# Fitting a minibinder to a BlaI/MecI/CopY family regulator

How can a small protein cover a surface rich in leucine, valine and phenylalanine while accommodating the arginines and glutamates beside them? That is the chemical problem posed by this mostly helical site on a BlaI/MecI/CopY family transcriptional regulator from Planctomycetota.

Target sequence: MAESELSKRERQIMDIVFQLGEATAADVHQRLPDPPTYTAVRTMMRLLEEKGLLQHHIVGRRYVYSPVRSPQAEGRSALRRVISVFFGGSLEDALAAHLSDPALKLDSAEMERLRSVIEQANEATSRNRSAKSKRKGQR

Starting minibinder, 91 residues: GEQEIINDLLALLIRIAAGAPKSKREVARPVDDLIAQARAAREENRRRGRPESPRVPALFDMLDFLQSLLATKTLSEIIQYVANAFADIAS

Modelled complex:
Amino acid sequence: MAESELSKRERQIMDIVFQLGEATAADVHQRLPDPPTYTAVRTMMRLLEEKGLLQHHIVGRRYVYSPVRSPQAEGRSALRRVISVFFGGSLEDALAAHLSDPALKLDSAEMERLRSVIEQANEATSRNRSAKSKRKGQR
Amino acid sequence: GEQEIINDLLALLIRIAAGAPKSKREVARPVDDLIAQARAAREENRRRGRPESPRVPALFDMLDFLQSLLATKTLSEIIQYVANAFADIAS
Repeated sequence: MAESELSKRERQIMDIVFQLGEATAADVHQRLPDPPTYTAVRTMMRLLEEKGLLQHHIVGRRYVYSPVRSPQAEGRSALRRVISVFFGGSLEDALAAHLSDPALKLDSAEMERLRSVIEQANEATSRNRSAKSKRKGQR
Repeated sequence: GEQEIINDLLALLIRIAAGAPKSKREVARPVDDLIAQARAAREENRRRGRPESPRVPALFDMLDFLQSLLATKTLSEIIQYVANAFADIAS
């Protein structure tokens, strides 16, 4: 997988193609907020293909794009999409709601392991932001 | 419905990340159940002519990925992979 410094528009396009499973440039253009021109969308999708993030096949006269999948990247992308859809704005809030469900049946050691995984991720993110900017205002 | 399947998948993923399953069967059985439920829901939507939610492909991709892990990895590796994916998403 190439270094993934994707622009905001490129990430939006990748998100749409992942959500649809496969998509034409028209499908993507119809779903982008404040869309650029159709031609610009086609160009961006071709560039994403050149970066190795999309692949295409031809149906009639149209290119139909789908994500390029590696075993590890495919798993991370699928998990990320499912979790982000559930969690909307807050991973911690969504997990807290599920953790209060007695049907989940975690013992105290399992709860602590999960808490540790979440705290390590949050602490790493917070440490990076704190080192560079104001303490409060981020979430 | 679709939302219930997604909620159950998330609960399963949380249990895996927490190390709660004691065997690969304790992961495999719920995955098989969720696949069956997701297929039944997709078929009902097609019969009724309802458009498919954009989240359904992602749901099947995750279930397929879990099946791939079950075929190739130990329980400990599955737990670690899912836990790492939660950490990646938080960062």

All structures here are computed predictions, and all outcomes are calculated from their interfaces rather than measured. Each trial is compared with the parent, the best design so far. Target residues are always identified as such; all others belong to the binder.

## Helix 3 and the end of helix 1

Problem 1. What does D61→E do in helix 3?

Solution. Predicted binding is unchanged. D61 only grazes target A78, whereas the longer glutamate rests against it and forms a salt bridge with target R81. Elsewhere, K22 gains a salt bridge and Y81 loses a hydrogen bond. The parent stays.

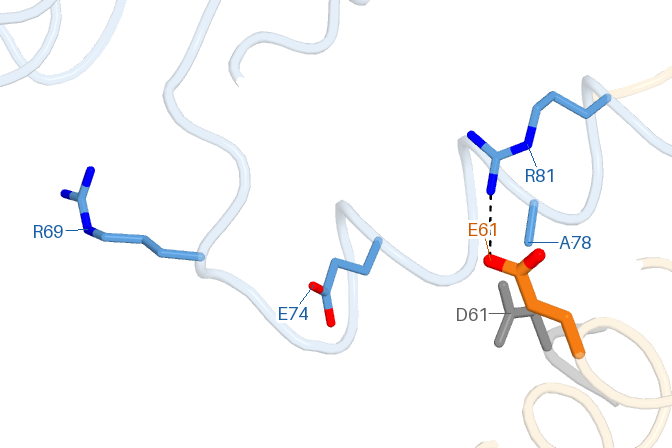
D61→E near target A78 and R81, with the old side chain gray, the new one orange and target residues blue. Here and below, any dashes link polar atoms that lie close in one sampled model; the description keeps to bonds found in a majority of the models.

Problem 2. How do I14→N, A20→R and R55→V fare together?

Solution. The variant underperforms in silico and is dropped. In the parent, I14 lies against target L95, H98 and L104, A20 against target E110, and R55 against target V85. The variant cannot be placed reliably, so a polar asparagine among leucines is only one possible cause.

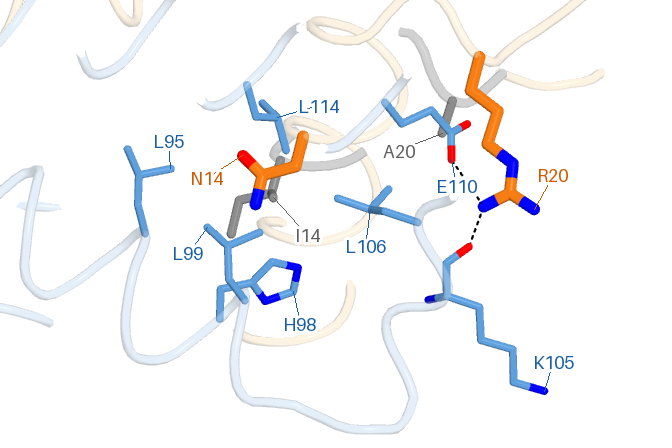
I14→N and A20→R near target L95, H98, L106 and E110.

Problem 3. What follows from F65→W in helix 3?

Solution. Predicted binding is greatly improved, and this becomes the parent. Phenylalanine meets only target G75; tryptophan also covers target E74 and hydrogen-bonds to the backbone of target P71. An aromatic ring bearing a hydrogen-bond donor probably suits this exposed stretch of backbone.

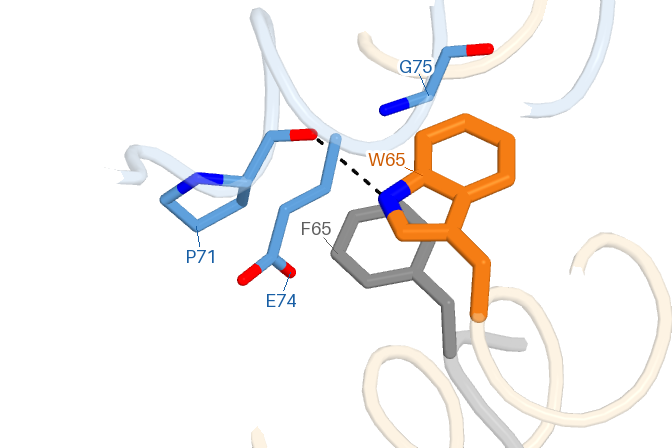
F65→W beside target P71, E74 and G75.

Problem 4. How does W65→Y compare?

Solution. The change is predicted to be harmless but no advance, so W65 stays. Tyrosine keeps the contacts with target E74 and G75 and the bond to target P71. Its hydroxyl can apparently stand in for tryptophan's ring NH.

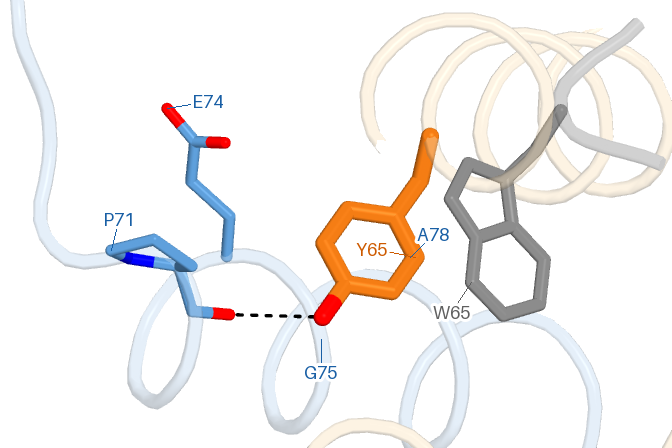
W65→Y beside target P71, E74, G75 and A78.

## The loop and the polar margins

Problem 5. What comes of A20→S, P54→S and I89→V?

Solution. Predicted binding is unchanged, and none is kept. In the loop, S20 adds a hydrogen bond to target E110, while position 54 remains peripheral. In helix 4, the shorter V89 gives up target R76 but retains target L79, R80 and L91.

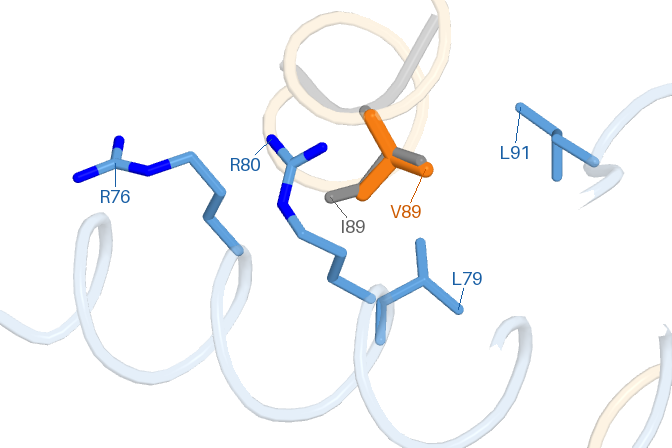
I89→V among target R76, L79, R80 and L91.

Problem 6. What is the effect of R55→A in helix 3?

Solution. This change is predicted to be harmful, so R55 stays. Arginine lies across target V85 and F86, whereas alanine scarcely reaches the valine, and I6 and L59 also lose contacts. Arginine's long carbon chain seems to serve as nonpolar packing.

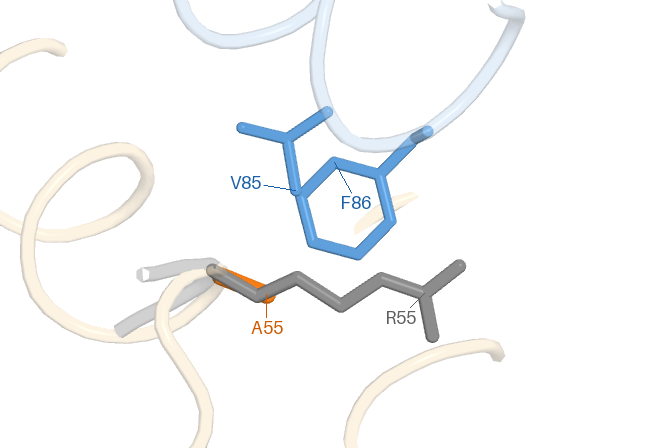
R55→A beside target V85 and F86.

Problem 7. How does the combination N7→H, D61→E and I89→V fare?

Solution. It outperforms the parent in silico, and all three carry forward. In helix 1, H7 keeps asparagine's contacts with target H98 and adds a hydrogen bond to target D101. E61 again pairs with target R81, and V89 again releases target R76. Those two appeared in neutral trials, which hints at H7, but no variant isolates it.

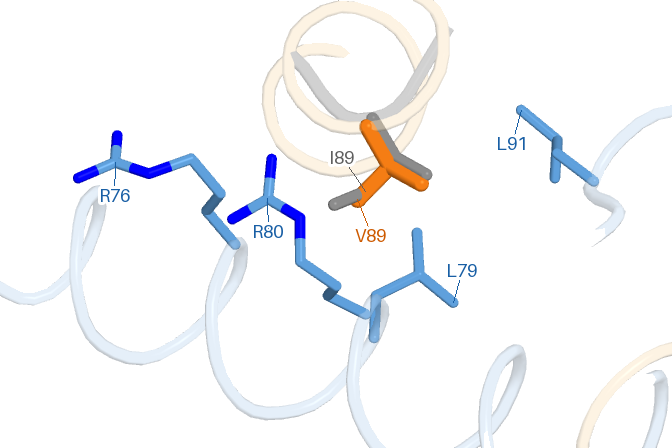
I89→V with target R76, L79, R80 and L91.

Problem 8. What do G19→R and P57→H do?

Solution. They leave predicted binding unchanged and are not kept. In the loop, R19 leans on target R113, which glycine hardly reached, though like charges may offset the gain. Position 57 only skims target R81 with either side chain.

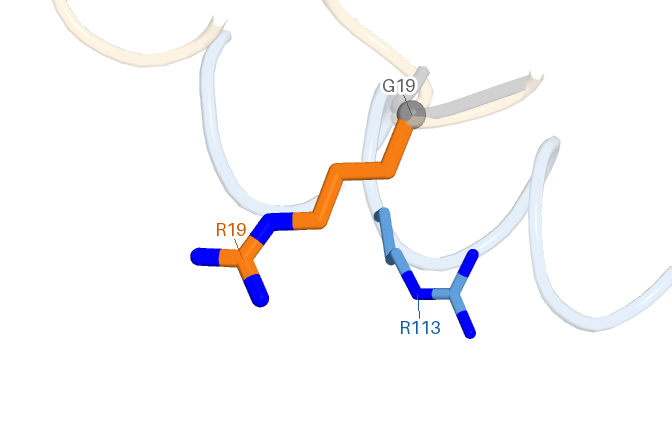
G19→R beside target R113.

Problem 9. What happens with A18→K and W65→I?

Solution. Predicted binding is sharply reduced, and the parent stands. No dependable bound arrangement emerges. Lysine may crowd the spot where A18 meets target L106 and E110, and isoleucine lacks the donor that W65 offers target P71. Either or both could be responsible.

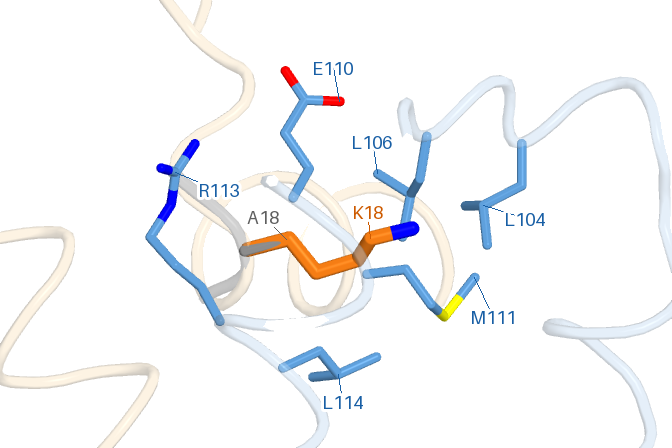
A18→K laid onto the parent's pose, near target L106, E110, R113 and L114.

## Helix 1 and the nonpolar patch

Problem 10. How do I6→G and L10→F fare in helix 1?

Solution. The pair is predicted to be helpful and joins the parent. Glycine surrenders I6's packing against target V82 and F86. F10 keeps leucine's contacts with target F87, A94 and H98 and extends to target L79, I83 and L95. The ring plausibly fills this patch more fully, though neither change is tested alone. H7's bond to target D101 disappears.

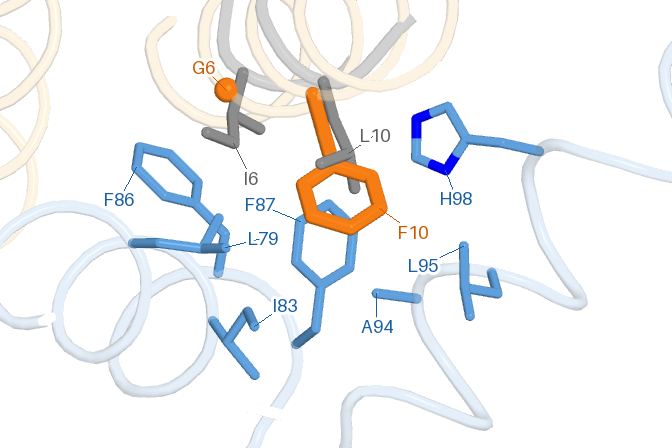
L10→F and I6→G among target L79, I83, F86, F87 and L95.

Problem 11. What results from A17→E, A20→T and Y81→F?

Solution. The variant underperforms in silico by a wide margin and is discarded. E17 replaces a backbone hydrogen bond to target R113 with a salt bridge, T20 adds a hydrogen bond to target E110, and F81 packs as tyrosine did. However, I14 and R15 lose their packing against target L104, and A18 against target L106. The new polar links may come at the expense of helix 1's fit.

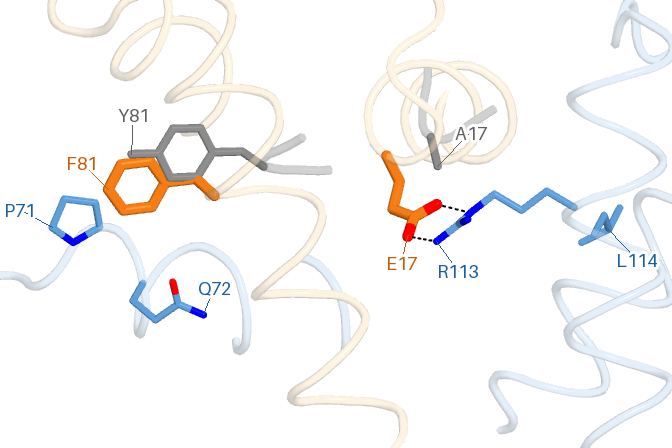
Y81→F and A17→E with target P71, Q72, R113 and L114.

Problem 12. What about A11→V, I14→L and A58→D?

Solution. Predicted binding is unchanged, as is the parent. V11 gains packing against target A103 and L104, while L14 trades target L95 and H98 for target L114. In helix 3, D58 adds target V85. Small losses at H7, F10 and E61 may balance these gains.

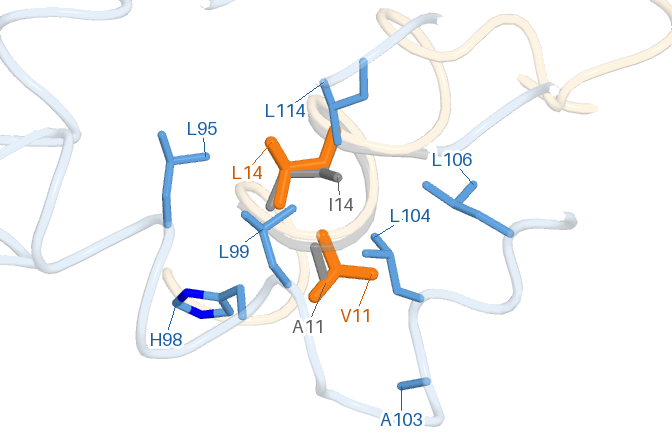
I14→L and A11→V near target L95, H98, A103, L104 and L114.

## Along helices 3 and 4

Problem 13. What does L69→H do in helix 3?

Solution. It is predicted to be harmless, but is not adopted. Histidine settles against target P71, which leucine only brushed, while E61 and A85 lose contacts. Added contact here brings no evident net benefit.

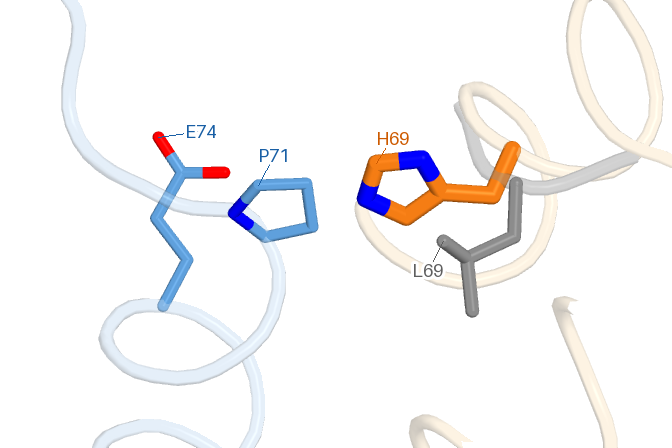
L69→H beside target P71 and E74.

Problem 14. How does the reversal E61→D fare?

Solution. The variant matches the parent in silico, and E61 stays. Aspartate keeps the salt bridge to target R81 but lets go of target S77 and A78, while N84 and D88 pick up target Q72. As in trial 1, the acid's length seems to matter little.

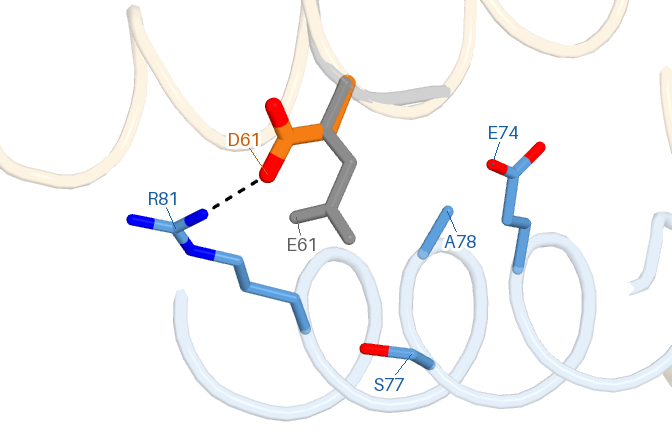
E61→D near target S77, A78 and R81.

Problem 15. What follows from A18→G and A85→L?

Solution. Predicted binding is reduced, so both alanines remain. G18 makes a backbone hydrogen bond to target R113 but lacks the methyl that met target L106 and E110. In helix 4, L85 reaches beyond target G75 to target R76 and L79, while the binder's F10, E61 and F86 lose contacts. Lost packing, crowding or glycine's weak helix preference could each contribute.

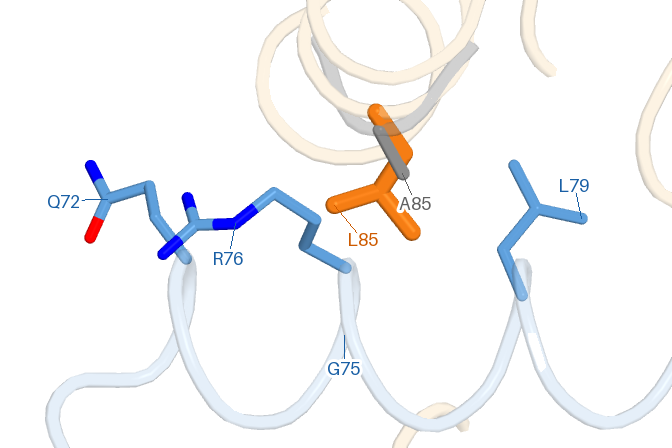
A85→L among target Q72, G75, R76 and L79.

Problem 16. How do I14→Y, F86→W and A87→Y fare?

Solution. Together they are predicted to be very harmful, and none is kept. Y14 leaves target L95 and L104 for target L106, M111 and L114. W86 adds target L95 and L114, and Y87 meets target Q120 and A121. Meanwhile, R15 loses its hydrogen bonds to the backbone of target L104 and K105, suggesting that the combined bulk displaces helix 1 from the target's loop.

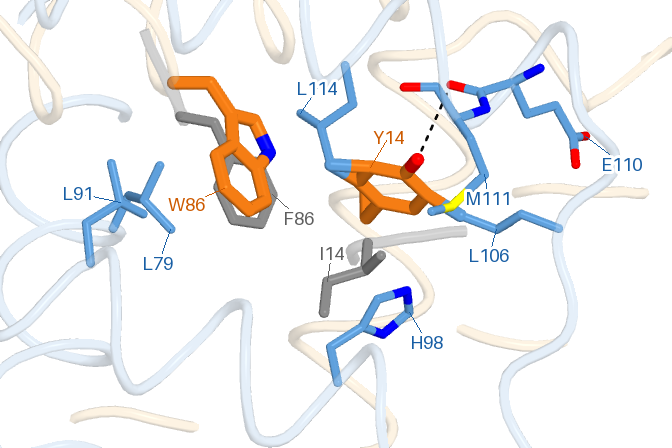
I14→Y and F86→W among target L79, L91, H98, L106, M111 and L114.

Problem 17. What is the effect of Q80→R in helix 4?

Solution. Predicted binding is unchanged, and Q80 stays. Glutamine hardly reaches target R113, and arginine finds no lasting partner, so this position probably lies outside the working interface.

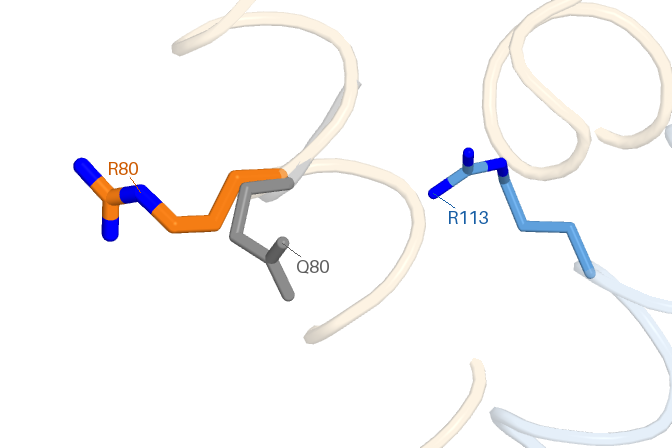
Q80→R near target R113.

## The whole interface

The best design comes from trial 10 and far outperforms the start in silico. It carries I6→G, N7→H, L10→F, D61→E, F65→W and I89→V.

Final sequence: GEQEIGHDLFALLIRIAAGAPKSKREVARPVDDLIAQARAAREENRRRGRPESPRVPALFEMLDWLQSLLATKTLSEIIQYVANAFADVAS

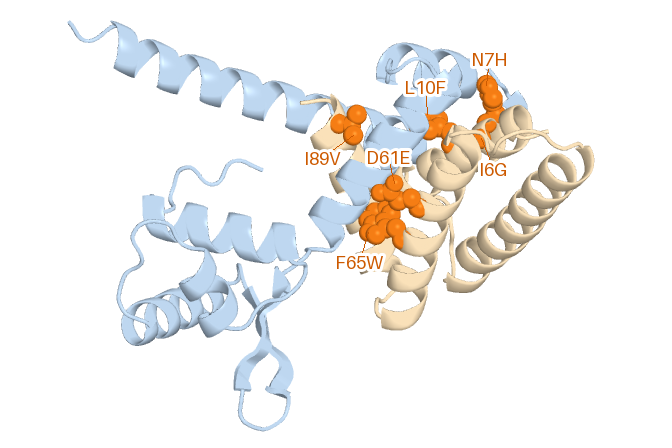
The final complex, with the target pale blue, the binder pale orange and side chains that differ from the start as orange spheres.

The predictions most clearly favor two features of helix 3. One is an aromatic hydrogen-bond donor, tryptophan or tyrosine, at position 65 facing the backbone of target P71. The other is a long side chain at 55, here arginine, over target V85 and F86. Either acid serves at 61.

The remaining preferences are inferred from grouped changes. In helix 1, the predictions favor histidine at 7, phenylalanine at 10 alongside glycine at 6, isoleucine or leucine at 14, and alanine at 18, with R15 bonded to the target's loop backbone. In helix 4, the binder's A85, F86 and V89 provide nonpolar cover for target G75, L79 and L91.

The predictions disfavor trimming R55 to alanine, crowding large rings into 14, 86 and 87 together, and adding polar contacts at the cost of packing against target L104 and L106.